Designing a minibinder against a Clostridium chromiireducens nucleotidyltransferase

The binder covered a mostly helical face of this nucleotidyltransferase, where aromatic and aliphatic side chains formed a broad surface bordered by polar and acidic residues. The binder was a helical protein of 79 residues. All structures and binding effects described here, however plausible, were computed rather than measured.

Target: MMDKRLSEKLNDFGKALLRLSEAIDESKDNSKSSTLKDGVIQRFEFCYEMCSKLIKYYLENEGIQEAKSPKSTFREGFKIGIIEDGEAWIDMLNDRNLTS

Starting binder: MSEEERVRREAKRRLERLYRRLERLEREEGGSEEVKALLRFVELALEAIEYFGGEPEFVRSLAQMVTAVAGVYFAARRR

Predicted complex (target, then binder):
């Protein structure tokens, strides 16, 4: 059974994913709106942030403190077997750069 | 077949496999709130992938986020 804080982070990810879905629906209804498309990207980035925080919390509970950035978080997750494809995560971070 | 189509098909395949695994878990152990949430996450990700179909990096990332979150759940249950 998951601890309460991990369950809360699961819920936070779920809320982020739902808001992304809502933004997608609005963008599809107004397909020429650049503002709505920007909103979809913003919601995607929030999902990524919530996912990273959830993984980091779990790793810290397991005594793994090397997860100081999203990149190292996914790498450490791959090492312990909760992430099956660590290379794809690393490629995404390199391509998307975290400063934009 | 294009890289975009290949990535989208693989992402859908991974999410559908995860969905079936979660459905079995729900049947065998009853509906926990976490399993029901994860099933919903897969459904939302499958819908989002259709939107991002021409963006392989977003498609790949959606599948991997949901798969990773489920992976944490599976690992946490065993501790």
């Amino acid at each position: 059974m998951m601890d309460k804080r991990l369950s809360e982070k699961l819920n936070d990810f779920g809320k982020a994913l739902l808001r992304l879905s809502e933004a997608i629906d609005e963008s599809k209804d107004n397909s020429k709106s650049s503002t709505l498309k920007d909103g979809v990207i913003q919601r995607f980035e929030f999902c990524y942030e919530m996912c990273s925080k959830l993984i980091k919390y779990y790793l810290e509970n397991e005594g793994i403190q090397e997860a100081k950035s999203p990149k190292s978080t996914f790498r450490e997750g791959f090492k312990i077997g909760i992430i099956e494809d660590g290379e794809a995560w690393i490629d995404m971070l390199n391509d998307r750069n975290l400063t934009s | 077949m294009s890289e975009e189509e290949r990535v989208r098909r693989e992402a859908k395949r991974r999410l559908e496999r995860l969905y079936r695994r979660l459905e079995r878990l729900e049947r065998e152990e009853g509906g926990s709130e976490e399993v029901k949430a994860l099933l919903r996450f897969v459904e939302l990700a499958l819908e989002a992938i259709e939107y991002f179909g021409g963006e392989p990096e977003f498609v790949r990332s959606l599948a991997q986020m949901v798969t990773a979150v489920a992976g944490v759940y599976f690992a946490a249950r065993r501790r």

The binder's second helix lay along the target from Leu10 to Lys28, and its third crossed the target's Phe13, Phe44 and Trp89. Each trial modified the best design so far, called the parent sequence. Swapped residues always belong to the binder, and the residues they touch belong to the target.

Trial 1. S61L, Q64D, A68T and V72I altered the third helix. Ser61 had touched Phe44 and Met92, and Gln64 Trp89; Ala68 had grazed Ile55 and its neighbours, while Val72 lay against Leu6, Leu54, Ile55 and Tyr58. The predicted outcome was a gain in binding, making this the parent sequence. Leu61 added Tyr48, Ala88 and Trp89, and Ile72 added Ile82. Asp64 hydrogen-bonded to Trp89 and the Glu84–Asp85 backbone, and Thr68 to the Ile82 backbone. Fuller packing and new hydrogen bonds probably shared the credit.

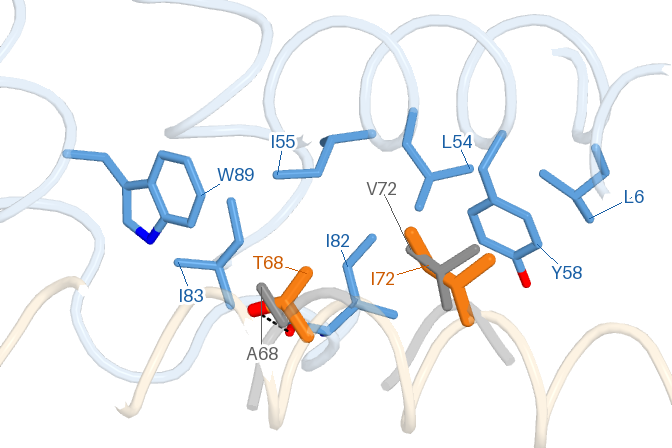
V72I and A68T near the target's Ile55, Tyr58 and Ile82, with old side chains gray, new ones orange and target residues blue. In every panel, a dashed line is a polar contact in that particular model; some don't hold up in repeat predictions, and the text doesn't count them.

Trial 2. R14N, F58Y, M65R and R79Y came next. Arg14 and Arg79 had formed salt bridges with Glu84 and Glu62, Phe58 had touched Ile41, Phe44 and Met92, and Met65 had nestled among Phe13, Phe44, Cys47, Tyr48, Cys51 and Trp89. Afterwards, the binder showed a loss in predicted affinity. Both bridges vanished, and in a different pose Arg65 paired with Glu45, suggesting that the methionine's hydrophobic pocket disfavored a charge.

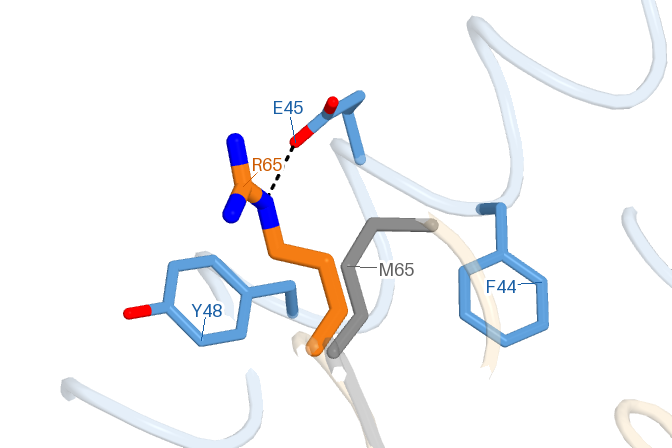
M65R near the target's Phe44, Glu45 and Tyr48, with the old binder laid onto the new pose.

Trial 3. F58R, L62M and G71A replaced a phenylalanine on Ile41, Phe44 and Met92, a leucine on Phe44, and a glycine without steady contacts. Against the parent sequence, the variant won on predicted affinity and took its place. Arg58 kept Ile41 and Phe44, Met62 extended to Leu17, and Ala71 met Ile82. The added packing may have helped, as may alanine's greater preference for helices.

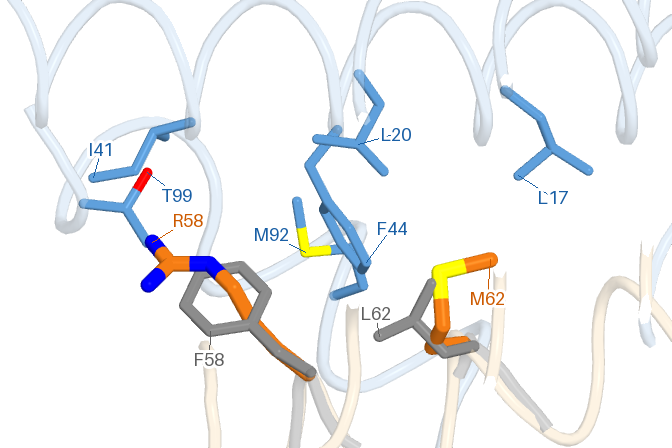
F58R and L62M near the target's Leu17, Ile41 and Phe44.

Trial 4. R58A, V69S, I72M and A75M were combined. Arg58 had touched Ile41 and Phe44; Val69, Leu10, Phe13 and Leu54; and Ile72, Leu6, Ile55, Tyr58 and Ile82. Ala75 had grazed Tyr58. The computed outcome was no real change in binding, so the parent sequence stayed. Ala58 and Ser69 packed less, Met72 traded Leu6 for Leu54, and Met75 reached Ile82, perhaps compensating.

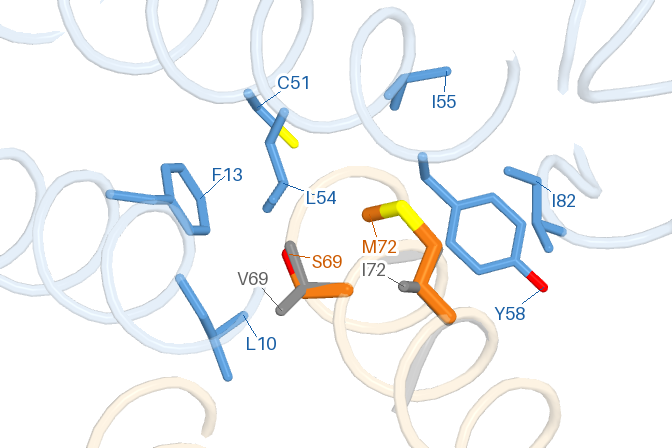
I72M and V69S near the target's Phe13, Leu54 and Ile55.

Trial 5. F41A, E47K, L61A and T68S spanned both contacting helices. Phe41 had covered Leu10, Phe13, Gly14 and Leu17, and Glu47 had hydrogen-bonded to Ser21 near Asp25. Leu61 had stretched from Phe44 to Met92, and Thr68 had touched Ile55, Ile82 and Ile83. Modelled affinity fell below that of the parent sequence. Lys47 formed a salt bridge with Asp25, but Ala41 only brushed Leu17, Ala61 kept just Phe44, and Ser68 just its hydrogen bond. Lost hydrophobic packing was the likely cost.

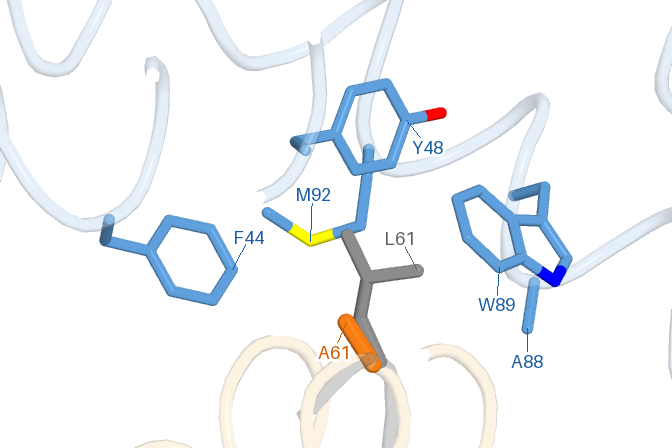
L61A near the target's Phe44, Tyr48, Trp89 and Met92.

Trial 6. F41I, E47I, M65Y and I72Q changed the residues on Gly14, on Ser21, in the pocket beside Cys47, and on Ile55, respectively. The variant lost heavily on predicted affinity. No reliable pose emerged, so contacts could not explain the result; tyrosine may have crowded the pocket, or glutamine may have been too polar for its surroundings.

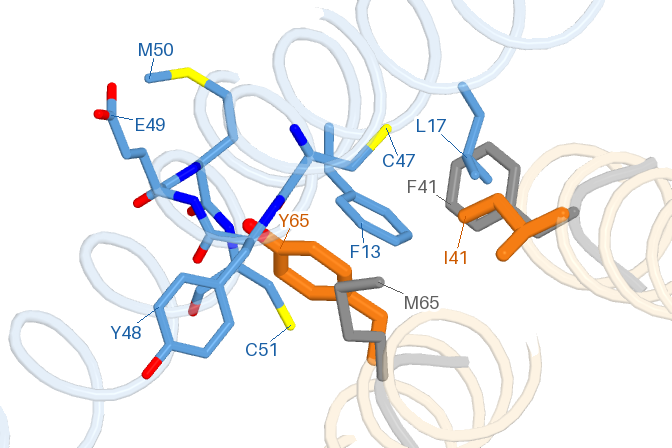
M65Y and F41I near the target's Phe13, Leu17 and Cys47, with the variant laid onto the earlier pose.

Trial 7. L61Y, M65W and V66Y put aromatic rings where Leu61 and Met65 had shared Phe44, Tyr48 and Trp89, and Val66 had touched Phe13. The predicted outcome was a large loss of binding. Tyr61 turned toward Asp91 and Asp95, Trp65 lost Phe13 and Cys51, and Tyr66 added Leu17. The binder's Asp64 also let go of Asp85. The rings were probably too bulky to seat together.

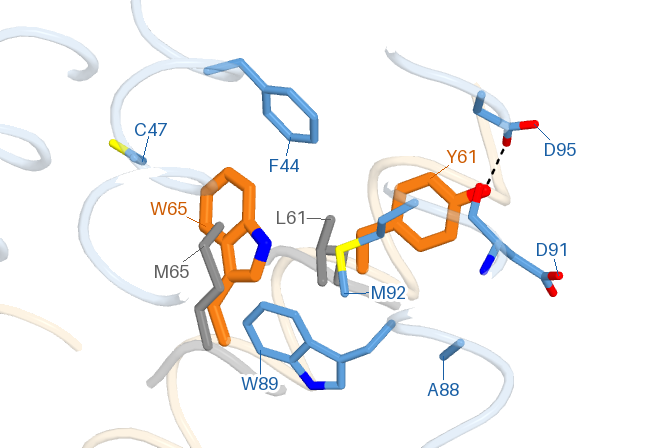
M65W and L61Y near the target's Phe44, Trp89 and Asp95.

Trial 8. L44K, R58N, M62Y and M65N replaced Leu44 on Leu17, Arg58 on Ile41 and Phe44, Met62 on Leu17 and Phe44, and Met65 in its pocket. The binder then showed a steep drop in computed affinity. Lys44 hydrogen-bonded to Ser21, Asn58 kept only Phe44, and Tyr62 added Leu20 and Cys47. Asn65 lost Phe44, Cys47 and Tyr48, plausibly being too short and polar for the pocket.

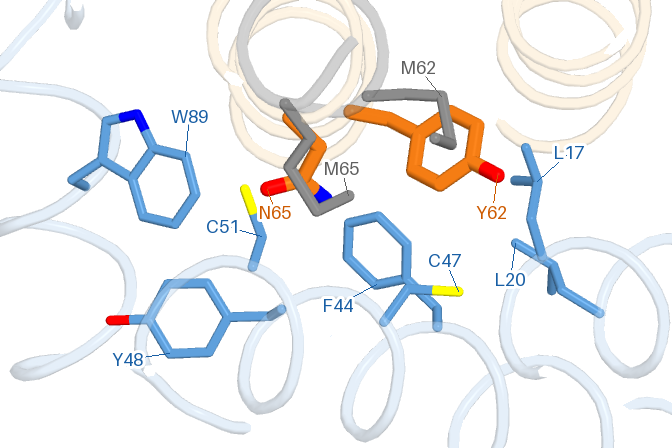
M65N and M62Y near the target's Leu20, Phe44 and Cys51.

Trial 9. F41Y, E47D, A48G and D64Y followed. Phe41 had covered Gly14 and its neighbours, Glu47 had bonded to Ser21, Ala48 had grazed Leu20 and Ile24, and Asp64 had bonded to Trp89 and the Asp85 backbone. The variant lost to the parent sequence on predicted affinity. Tyr41 gained a hydrogen bond to the Leu10 backbone, but Asp47 had no steady contact and Tyr64 lost the bond to Trp89. Those losses, or glycine loosening the helix, could have been responsible.

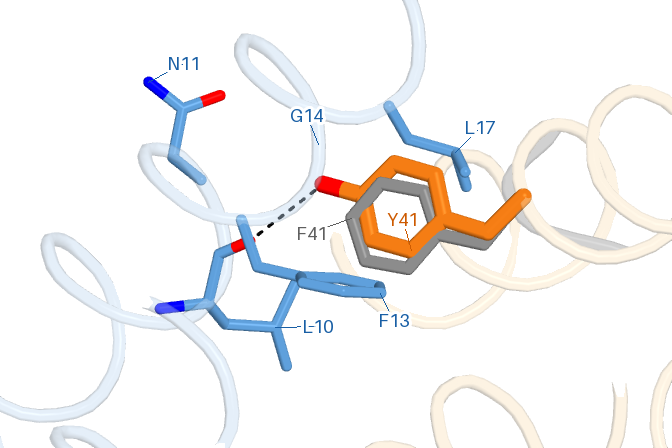
F41Y near the target's Leu10, Phe13, Gly14 and Leu17.

Trial 10. F41A and E47K, at the positions facing Gly14 and Ser21, returned with E57A, whose glutamate had no steady partner. The predicted outcome was essentially unchanged binding, and the parent sequence remained. Ala41 again shed packing while Lys47 paired with Asp25, possibly offsetting it. This pointed to L61A or T68S as the likelier problem in trial 5.

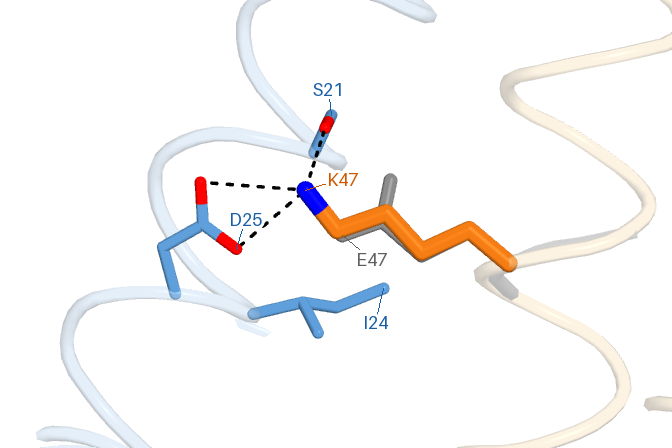
E47K near the target's Ser21, Ile24 and Asp25.

Trial 11. E47K, D64E and V69A changed Glu47 on Ser21, Asp64 on Asp85 and Trp89, and Val69 on Leu10, Phe13 and Leu54. The binder showed parity in modelled affinity with the parent sequence, which was retained. Lys47 bridged to Asp25, and Ala69 kept only Phe13. Glu64 preserved the aspartate's hydrogen bonds, suggesting that either carboxylate could serve.

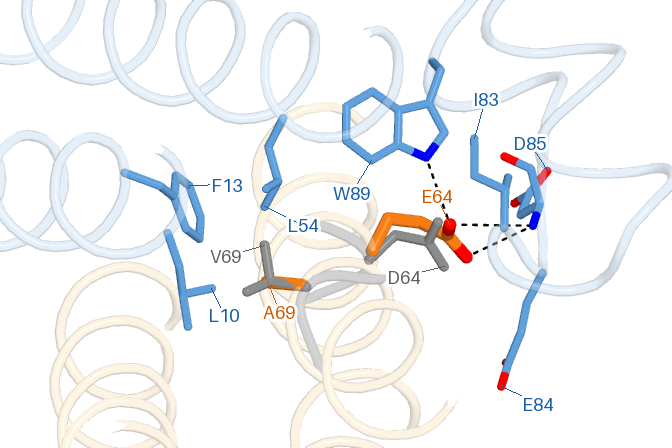
D64E and V69A near the target's Phe13, Asp85 and Trp89.

Trial 12. F41W, F52Y, I72D and A75L replaced Phe41 over Gly14, Phe52 on Val40 and Phe44, Ile72 in the patch around Ile55, and Ala75 near Tyr58. The variant lost by a wide margin on predicted affinity. Trp41 kept the same partners and Leu75 met Tyr58, but Tyr52 lost Val40 and Asp72 retained only Tyr58. A carboxylate facing a hydrophobic patch was the leading suspect.

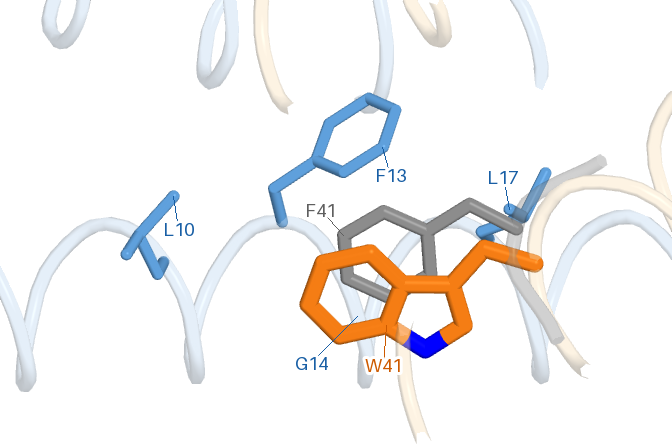
F41W near the target's Leu10, Phe13, Gly14 and Leu17.

Trial 13. Y51Q, L61F and I72M were tried together. Tyr51 had lain on Ile24, Lys28 and Val40 and hydrogen-bonded to Ser27; Leu61 had touched Ala88 and its aromatic neighbours, and Ile72 the Ile55 patch. The computed outcome was a large loss of binding. Gln51 gave up Ser27 and Val40, and Phe61 lost Ala88. Met72, which again traded Leu6 for Leu54, had been tolerated in trial 4, so the other swaps seemed likelier causes.

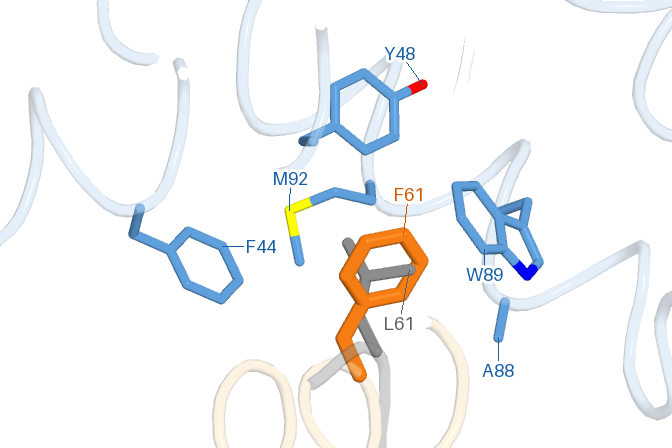
L61F near the target's Phe44, Tyr48, Ala88 and Trp89.

Trial 14. R14H, A48S and R60L changed Arg14, paired with Glu84; Ala48, grazing Leu20 and Ile24; and Arg60, paired with Asp85 and Asp91. Predicted affinity fell far below that of the parent sequence. The pose shifted, with His14 and Leu60 on Trp89, while Ser48 changed little. The lost salt bridges had probably positioned the binder along the target's acidic edge.

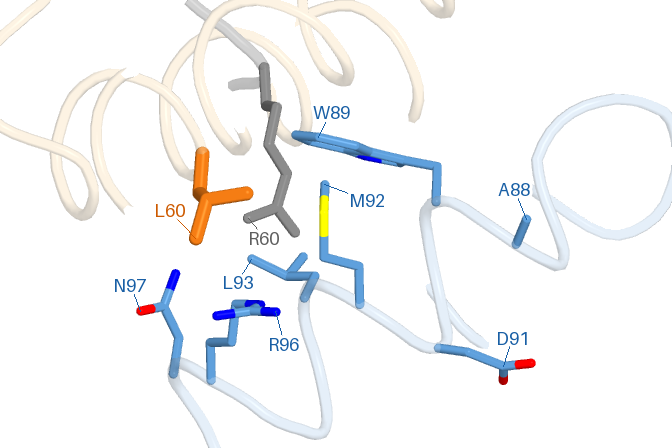
R60L near the target's Trp89, Asp91 and Leu93.

Trial 15. E34G, L61K and I72E replaced Glu34, which had brushed Met2 and Ser7, Leu61 beside Trp89, and Ile72 beside Ile55. Against the parent sequence, the variant lost heavily on modelled affinity. In a different pose, Lys61 paired with Glu45 and Glu72 touched Lys68. The charges apparently preferred polar partners to the original hydrophobic sites.

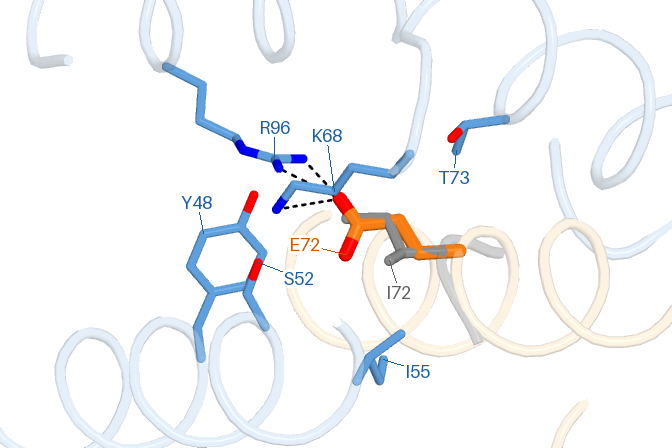
I72E near the target's Ile55 and Lys68, with the old binder laid onto the new pose.

Trial 16. L44K, R58P and V69A changed Leu44 on Leu17, Arg58 on Ile41 and Phe44, and Val69 on Leu10, Phe13 and Leu54. The predicted outcome was no real change in binding, leaving the parent sequence in place. Lys44 lay along Leu17, Leu18 and Ser21, Pro58 kept Phe44, and Ala69 kept Phe13. These positions seemed permissive, directing suspicion in trial 8 toward M62Y and M65N.

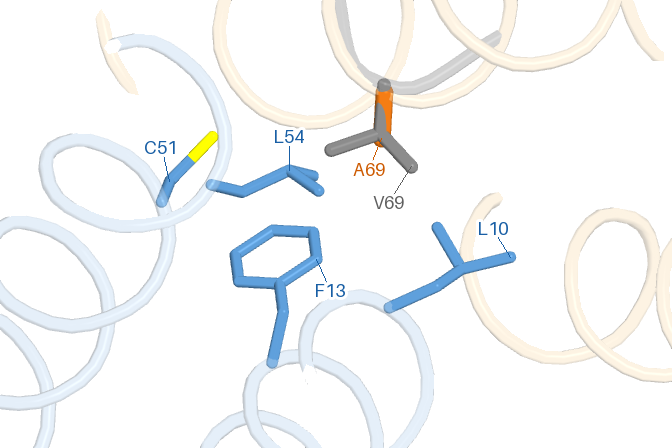
V69A near the target's Leu10, Phe13 and Leu54.

Trial 17. Y19K, E47K and Y73F replaced Tyr19, which had no steady contact, Glu47 on Ser21, and Tyr73 on Met2. The binder showed parity in predicted affinity, and the swaps were not kept. Lys19 stayed clear of the target, Phe73 kept Met2, and Lys47 again paired with Asp25. That bridge may have been too exposed to water to add much.

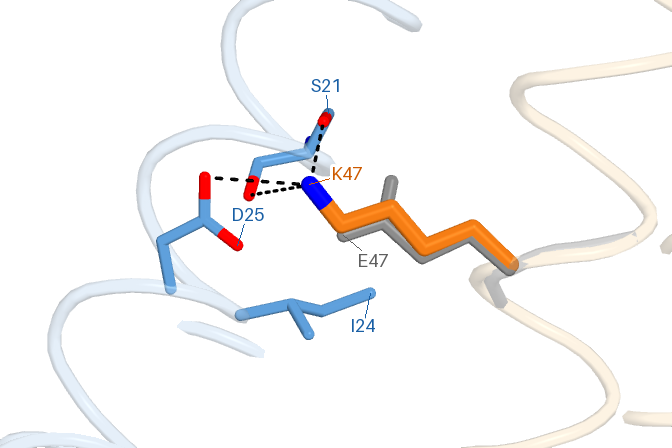
E47K near the target's Ser21, Ile24 and Asp25.

The best design overall came from trial 3. It carried F58R, S61L, L62M, Q64D, A68T, G71A and V72I, had a confidently modelled interface, and was predicted to bind better than the starting binder.

Final binder: MSEEERVRREAKRRLERLYRRLERLEREEGGSEEVKALLRFVELALEAIEYFGGEPERVRLMADMVTTVAAIYFAARRR

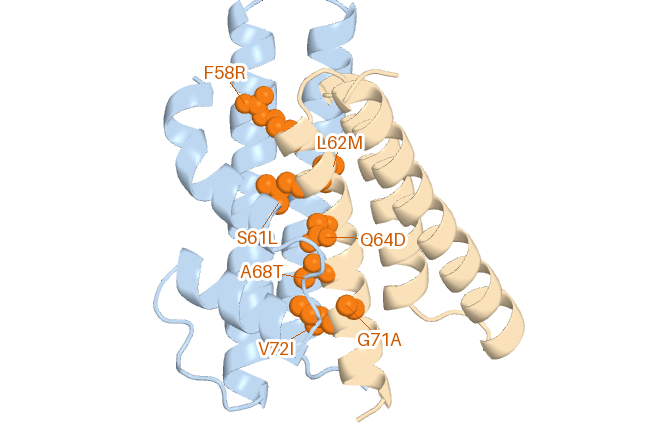
The final complex, with the target pale blue, the binder pale orange, and side chains differing from the start as orange spheres.

Since swaps always came in groups, the preferences of individual positions remained inferences. The predictions favored a well-fitted hydrophobic core on the binder's third helix: Leu61 and Met65 against the target's Phe44, Tyr48 and Trp89, and isoleucine or methionine at position 72 against its Ile55 and Tyr58. Around that core, they favored the binder's Met62 reaching Leu17, Thr68 and Ala71 against Ile82, a carboxylate at 64 bonding to Trp89, Tyr51 on Ser27, and Arg14 and Arg60 facing the target's acidic edge. Binder positions 44, 58 and 69 tolerated variety, and lysine at 47 brought no clear advantage. The predictions argued against charges at binder positions 61, 65 and 72, aromatic or much smaller residues at 61 and 65, and removing the two edge arginines together.